User: The target is the toxin Doc from Rhodobacterales: MPIGRRHYRVTLADAVYANSVCVEEFGGHHGAHDVSTLLGALGRPYHGYHKRIWTKGAALLHGIATAHGFADGNKRTSLLMLFLLYERSHYWLQTRETDRWDDVVVNVVTGEMTQAQLEQFLKERTLRLD

The starting minibinder is: HMSLDQLLFNSFKDFSKMFEDLVEFAKEKGLSDDIMVRIQFVISVLWLLRAFHEARGSNSEEDLRIKKEIDKEYDKLMKIHDELRAIHES

A model of the two together, with the target as the first chain:
Amino acid sequence: MPIGRRHYRVTLADAVYANSVCVEEFGGHHGAHDVSTLLGALGRPYHGYHKRIWTKGAALLHGIATAHGFADGNKRTSLLMLFLLYERSHYWLQTRETDRWDDVVVNVVTGEMTQAQLEQFLKERTLRLD
Amino acid sequence: HMSLDQLLFNSFKDFSKMFEDLVEFAKEKGLSDDIMVRIQFVISVLWLLRAFHEARGSNSEEDLRIKKEIDKEYDKLMKIHDELRAIHES
């Protein structure tokens, strides 16, 4: 069995910083943080059977985007945290010219993109950096 | 075979295209709350990609050229974002 690459563990500080940038730079309301909800969303990728970076990424995006741990910017924060998880884990999400990442976030939140579809979308775009 | 700096730059260009497409849609159909939120998704990722490139600290001639292109494009798109946000909030 090949030894897997160690995945970065996202922190509350990461999420708070990403959210503060989103609302300060691009608009939105600063609000009370629901720390318990945020910690649940941030921990979810690291429980259960999420062994691959793309299954962790899918759980992270969905968890933050839907948990409402911030007053504003939860969807924006979820997308930033996904790219952060990948980059800090020495992976890259290889974008394509035709991608609509704004649609991905919206469709994950509405349920039009299932967890399995999101995982496959991420898997297809996963590049290991070495 | 592609360097990380090239991968970053390619992703930056892809998100820049997404931004421009959303702006074109706004010009044609009007600047709705939904379109403004989507513009905010895209510019937030552009901000992060620029931050990733800056954090790498490479001083290669190629990296410095890429940095100049990223900074120039980001400043252009951020100005458009600010103008749209001002209109939307008026």

Model: All structures and binding effects here are model predictions, so experiments might show otherwise.

User: Binder M78 rests against target F26. Does M78K weaken or strengthen the predicted grip?

Model: It strengthens the predicted grip and becomes the current lead. K78 keeps the F26 contact and forms a salt bridge with target E25, so complementary charge probably contributes.

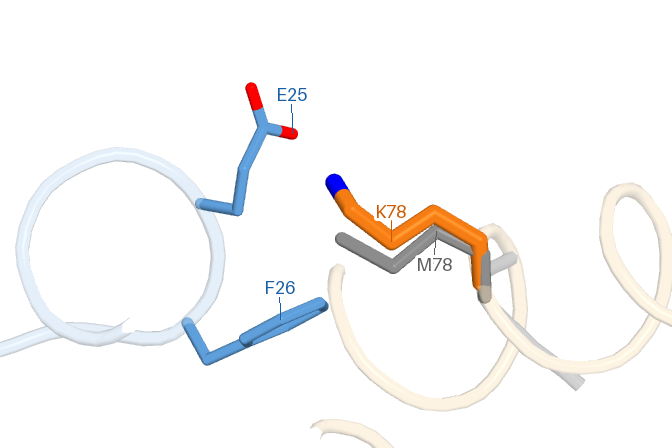
M78K beside target E25 and F26, with the old side chain gray, the new one orange and target residues blue. These views use one predicted model apiece and draw its polar contacts as dashes; the text counts only contacts that most of the models share.

User: Binder H81 touches target F26 and hydrogen-bonds to its backbone, while binder R85 lies against F26 and G27. Is H81Y/R85Q an upgrade?

Model: No, a predicted downgrade. Y81 keeps the histidine's contacts, and Q85 trades packing for a hydrogen bond to the target's F26 backbone. Lost packing or tyrosine's bulk could be responsible.

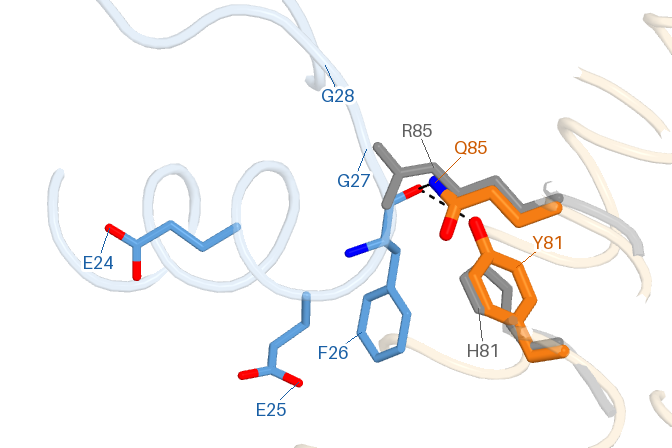
H81Y/R85Q with target E24 through G28.

User: Binder Q40 touches target R76 and, like H81, hydrogen-bonds to the target's F26 backbone. Does Q40Y/H81Y hurt or help?

Model: It hurts predicted binding badly. Y40 meets target F26 and R76 but loses the hydrogen bond, which Y81 retains. Two tyrosines may crowd this patch, though their effects cannot be separated.

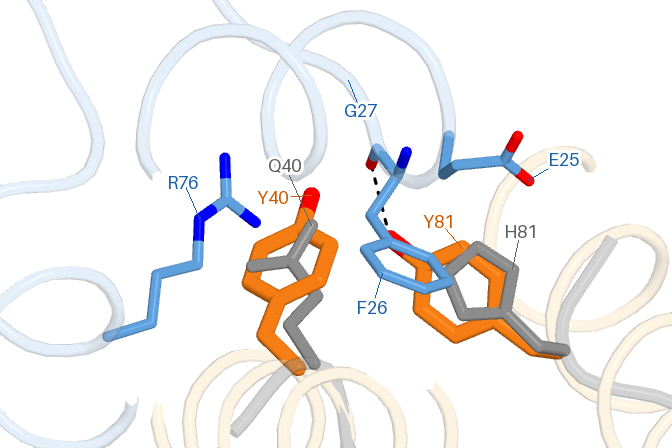
Q40Y/H81Y with target E25, F26, G27 and R76.

User: Binder F52 nestles among target F83, L84, E87 and W92, and binder R85 meets F26 and G27. What's the outcome of F52I/R85K?

Model: A large reduction in predicted binding. I52 reaches only target E87, and K85 only F26. Losing the ring from that hydrophobic patch is a plausible cause, but both substitutions may contribute.

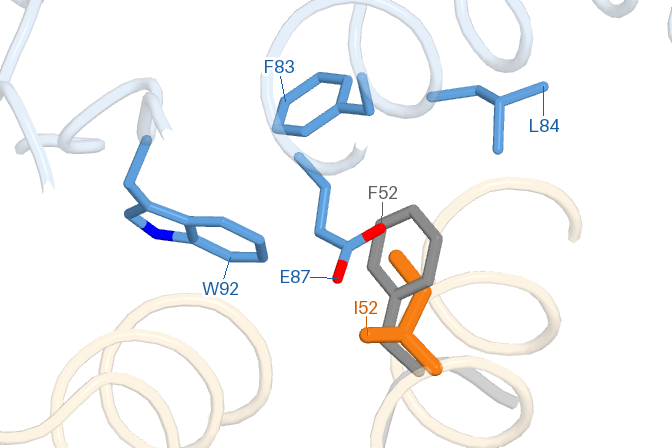
F52I with target F83, L84, E87 and W92.

User: Binder L49 touches target W92. Where does L49G/R85V, which also replaces the arginine beside target F26 and G27, land relative to the current lead?

Model: Far below it in the predictions, with no reliable placement to read contacts from. Glycine removes a hydrophobic side chain and may loosen the binder's second helix, and valine also suits helices less than arginine does.

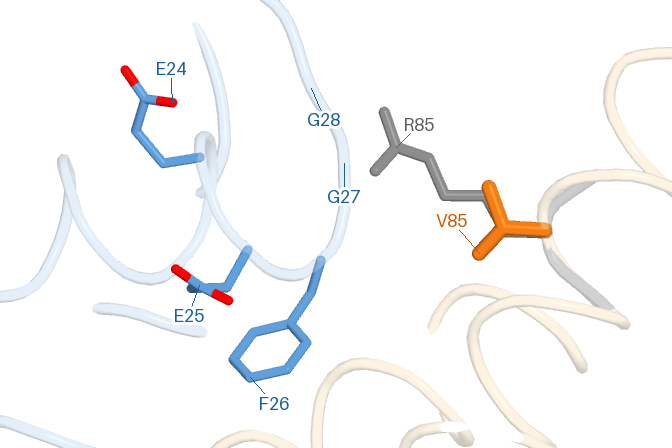
R85V laid onto the earlier design's pose, with target E24 through G28.

User: Binder S11 hydrogen-bonds to target W92 and T95. Could S11D boost predicted affinity?

Model: No, it is expected to reduce binding sharply. D11 keeps both bonds and adds one to the target's T95 backbone, so the contacts don't explain the drop. Partly burying a charge may cost more than those bonds repay.

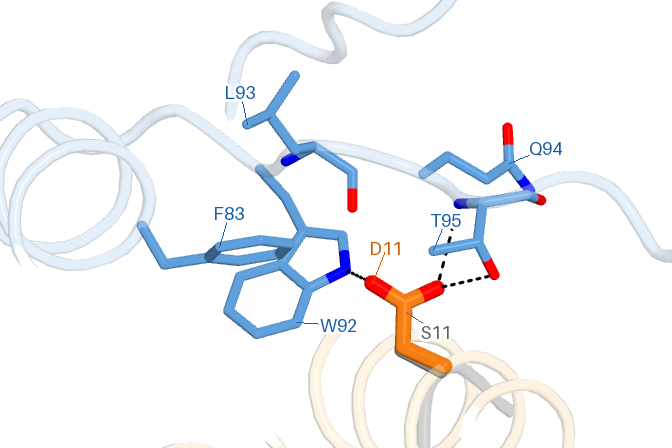
S11D with target F83 and W92 through T95.

User: Does F52P, replacing the binder ring against target F83, L84, E87 and W92, weaken or strengthen the modelled grip?

Model: It greatly weakens the modelled grip, and the binder's position becomes uncertain. Proline probably both sacrifices the aromatic packing and distorts the helix.

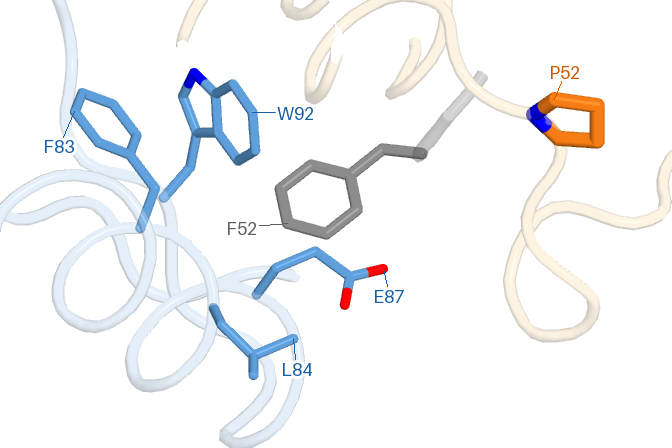
F52P laid onto the earlier design's pose, with target F83, L84, E87 and W92.

User: Binder L48 contacts target L80, and binder Q40 contacts R76 and the F26 backbone. Is Q40Y/L48A an upgrade?

Model: No, a large predicted downgrade, without a trustworthy pose. Alanine may leave a gap over target L80. Both rounds containing Q40Y fare poorly, but neither isolates it.

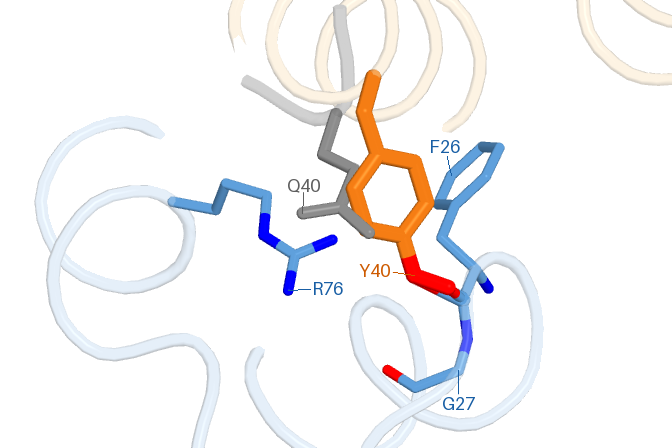
Q40Y with target F26, G27 and R76.

User: Binder L8 leans on target W92, while binder V37 has no consistent contact. Say whether L8I/V37D hurts or helps.

Model: It helps predicted binding, and both substitutions join M78K in the current lead. I8 still touches W92, and D37 has no steady partner. Elsewhere, binder S11, M18 and R38 gain packing against target T95, R100 and V106, respectively, suggesting a subtly better fit.

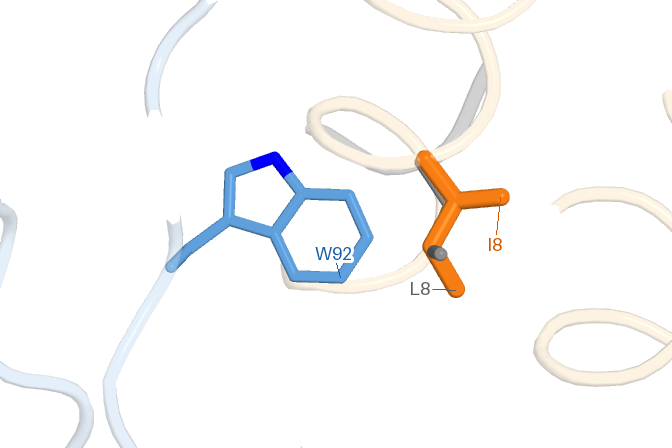
L8I with target W92.

User: Binder F41 sits against target K75, R76, D102 and V105, and binder D63 makes no lasting contact. What's the outcome of F41I/D63Y?

Model: A predicted improvement, so both carry forward. I41 keeps those contacts except V105, Y63 stays unengaged, and binder D37 now forms a salt bridge with target K75. The smaller side chain may let those charges approach, though neither substitution is assessed alone.

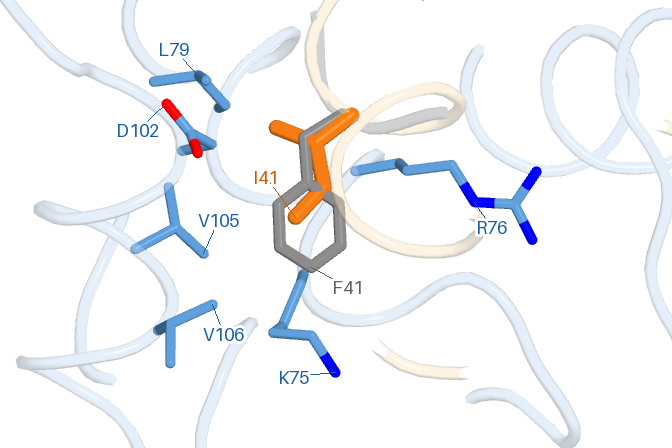
F41I with target K75, R76, L79, D102, V105 and V106.

User: Binder V45 touches target L79 and L80, and binder K78 meets E25 and F26. Where does V45I/K78H land relative to the current lead?

Model: On par in the predictions, so the lead stays. I45 also reaches target F83, while H78 loses the E25 salt bridge. A gain and a loss may cancel.

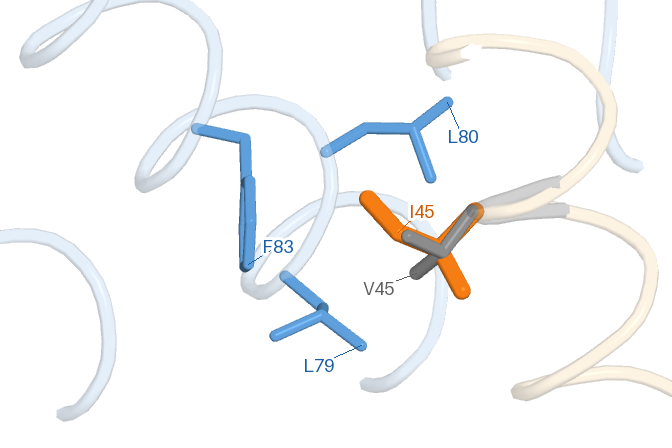
V45I with target L79, L80 and F83.

User: Binder D14 lies along target T95 to E97, hydrogen-bonding to T95 and the R96 backbone. Binder A86 has no steady partner. Could D14I/A86K boost predicted affinity?

Model: No, binding is expected to stay level. I14 keeps the packing without the hydrogen bonds, and K86 finds no partner. Those bonds may be worth little against competing water.

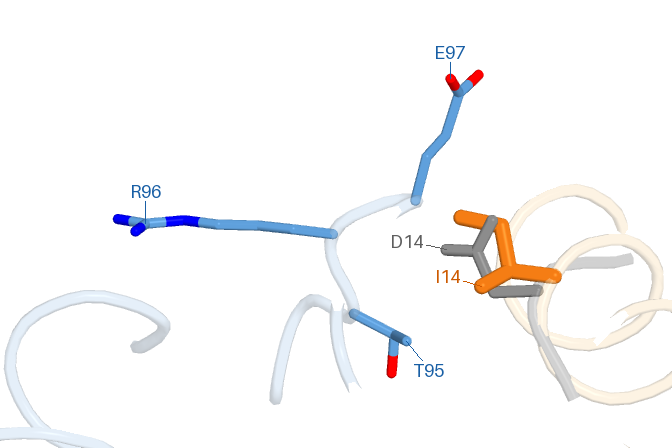
D14I with target T95, R96 and E97.

User: Binder D82 only grazes target E25, while binder F52 covers the patch around target F83 and W92. Does F52P/D82E weaken or strengthen the computed grip?

Model: It weakens the computed grip. Neither new residue holds a steady target contact. As with F52P alone, the missing ring and a strained helix are likely causes.

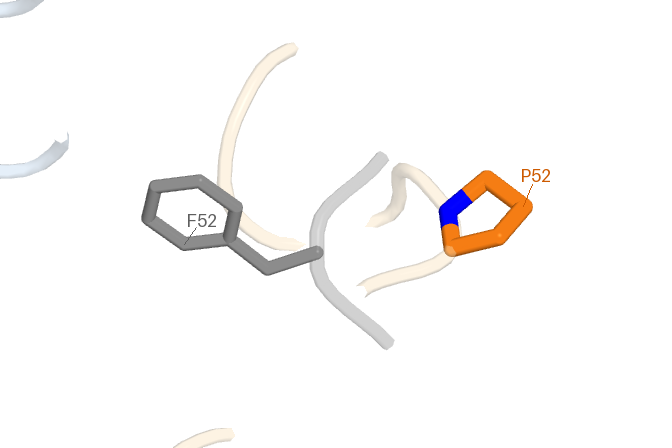
F52P, with the old binder laid onto the new pose.

User: Binder L7 touches target W92 and L127, and binder R85 touches F26 and G27. Is L7Y/R85F an upgrade?

Model: No, more of a predicted sidegrade. Y7 keeps a backbone hydrogen bond to target W92 and extends to L129, while F85 retains only G27. The larger side chain at 7 may add little, or be offset at 85.

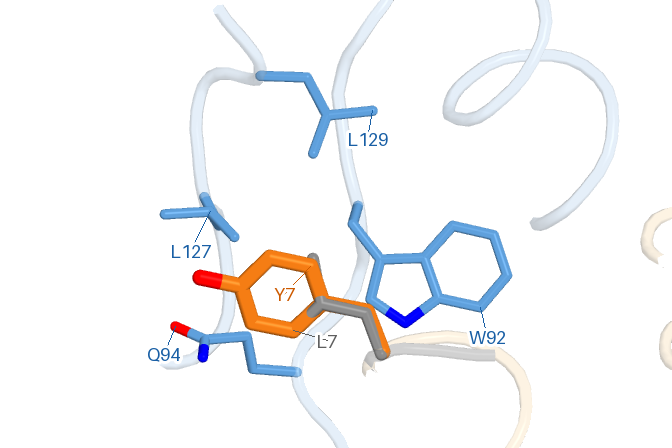
L7Y with target W92, Q94, L127 and L129.

User: Binder L7 and L49 both meet target W92, and L7 also meets L127. Does L7F/L49F hurt or help?

Model: Neither, by prediction. F7 adds target L129 and F49 adds target F83. Leucine may already provide most of the useful burial at both positions.

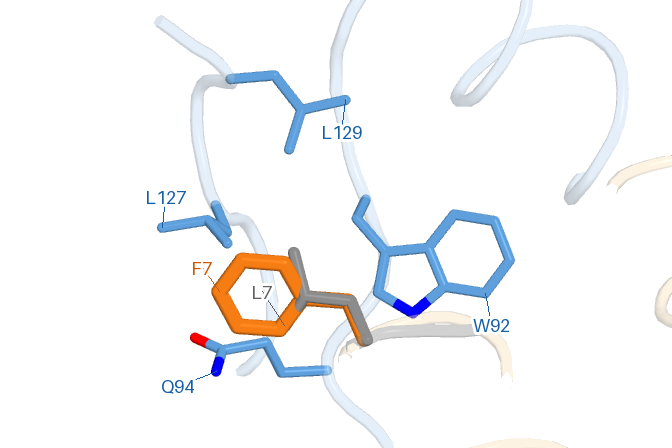
L7F with target W92, Q94, L127 and L129.

User: Binder I41 contacts target K75, R76 and D102, and binder L7 contacts W92 and L127. What's the outcome of L7H/I41V?

Model: No meaningful predicted shift. H7 preserves the leucine's contacts, and V41 touches target R76 and V105. Position 7 may be tolerant because its hydrogen bond uses the backbone.

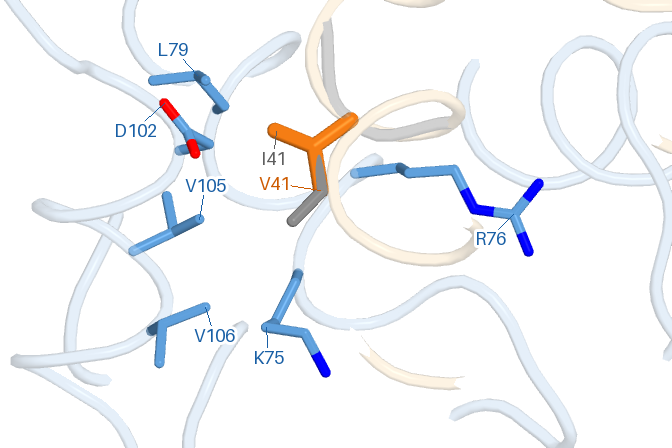
I41V with target K75, R76, L79, D102, V105 and V106.

User: Binder F15 rests on target F83 and W101. Where does F15L land relative to the current lead?

Model: Level with it in the predictions. L15 touches target T95 instead, while binder V45 picks up F83, perhaps compensating for the ring.

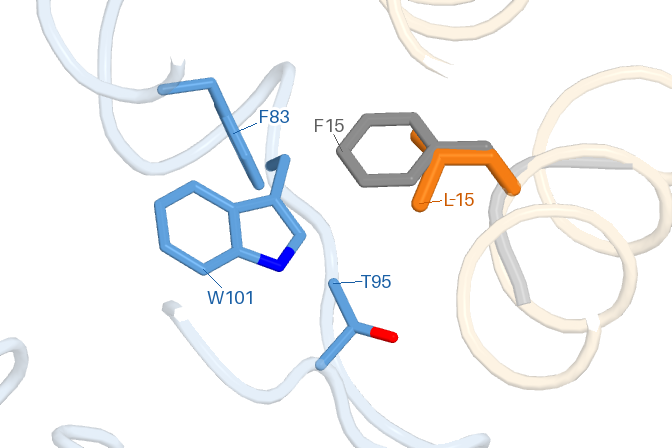
F15L with target F83, T95 and W101.

User: Which design ranks best overall?

Model: The one carrying L8I/V37D/F41I/D63Y/M78K, which has a confidently modelled interface and is predicted to bind far better than the start: HMSLDQLIFNSFKDFSKMFEDLVEFAKEKGLSDDIMDRIQIVISVLWLLRAFHEARGSNSEEYLRIKKEIDKEYDKLKKIHDELRAIHES

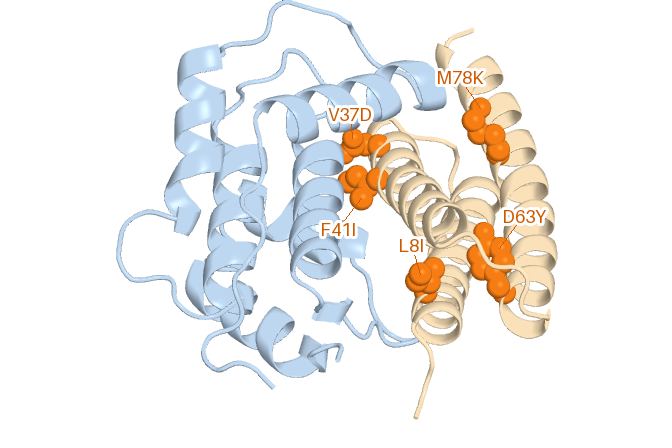
The final complex, with the target pale blue, the binder pale orange and substituted side chains as orange spheres.

User: What does this target want from a binder?

Model: The predictions favor hydrophobic coverage of target L79, L80, F83, L84 and W92, with phenylalanine at binder 52 and nonpolar side chains at 8, 45, 48 and 49. They favor a small neutral serine at 11 and, less certainly, a compact branched residue at 41.

Around that core, the best design pairs binder K78, D37 and R38 with opposite charges at target E25, K75 and D102 plus D103, respectively. Binder Q40 and H81 hydrogen-bond to the target's F26 backbone. Binder positions 7, 14 and 15 appear tolerant, and extra contacts alone do not ensure a gain.

The predictions disfavor aspartate at binder 11 and proline at 52. On evidence from paired substitutions only, they also argue against smaller side chains at 48, 49 or 52 and tyrosine at 40 or 81.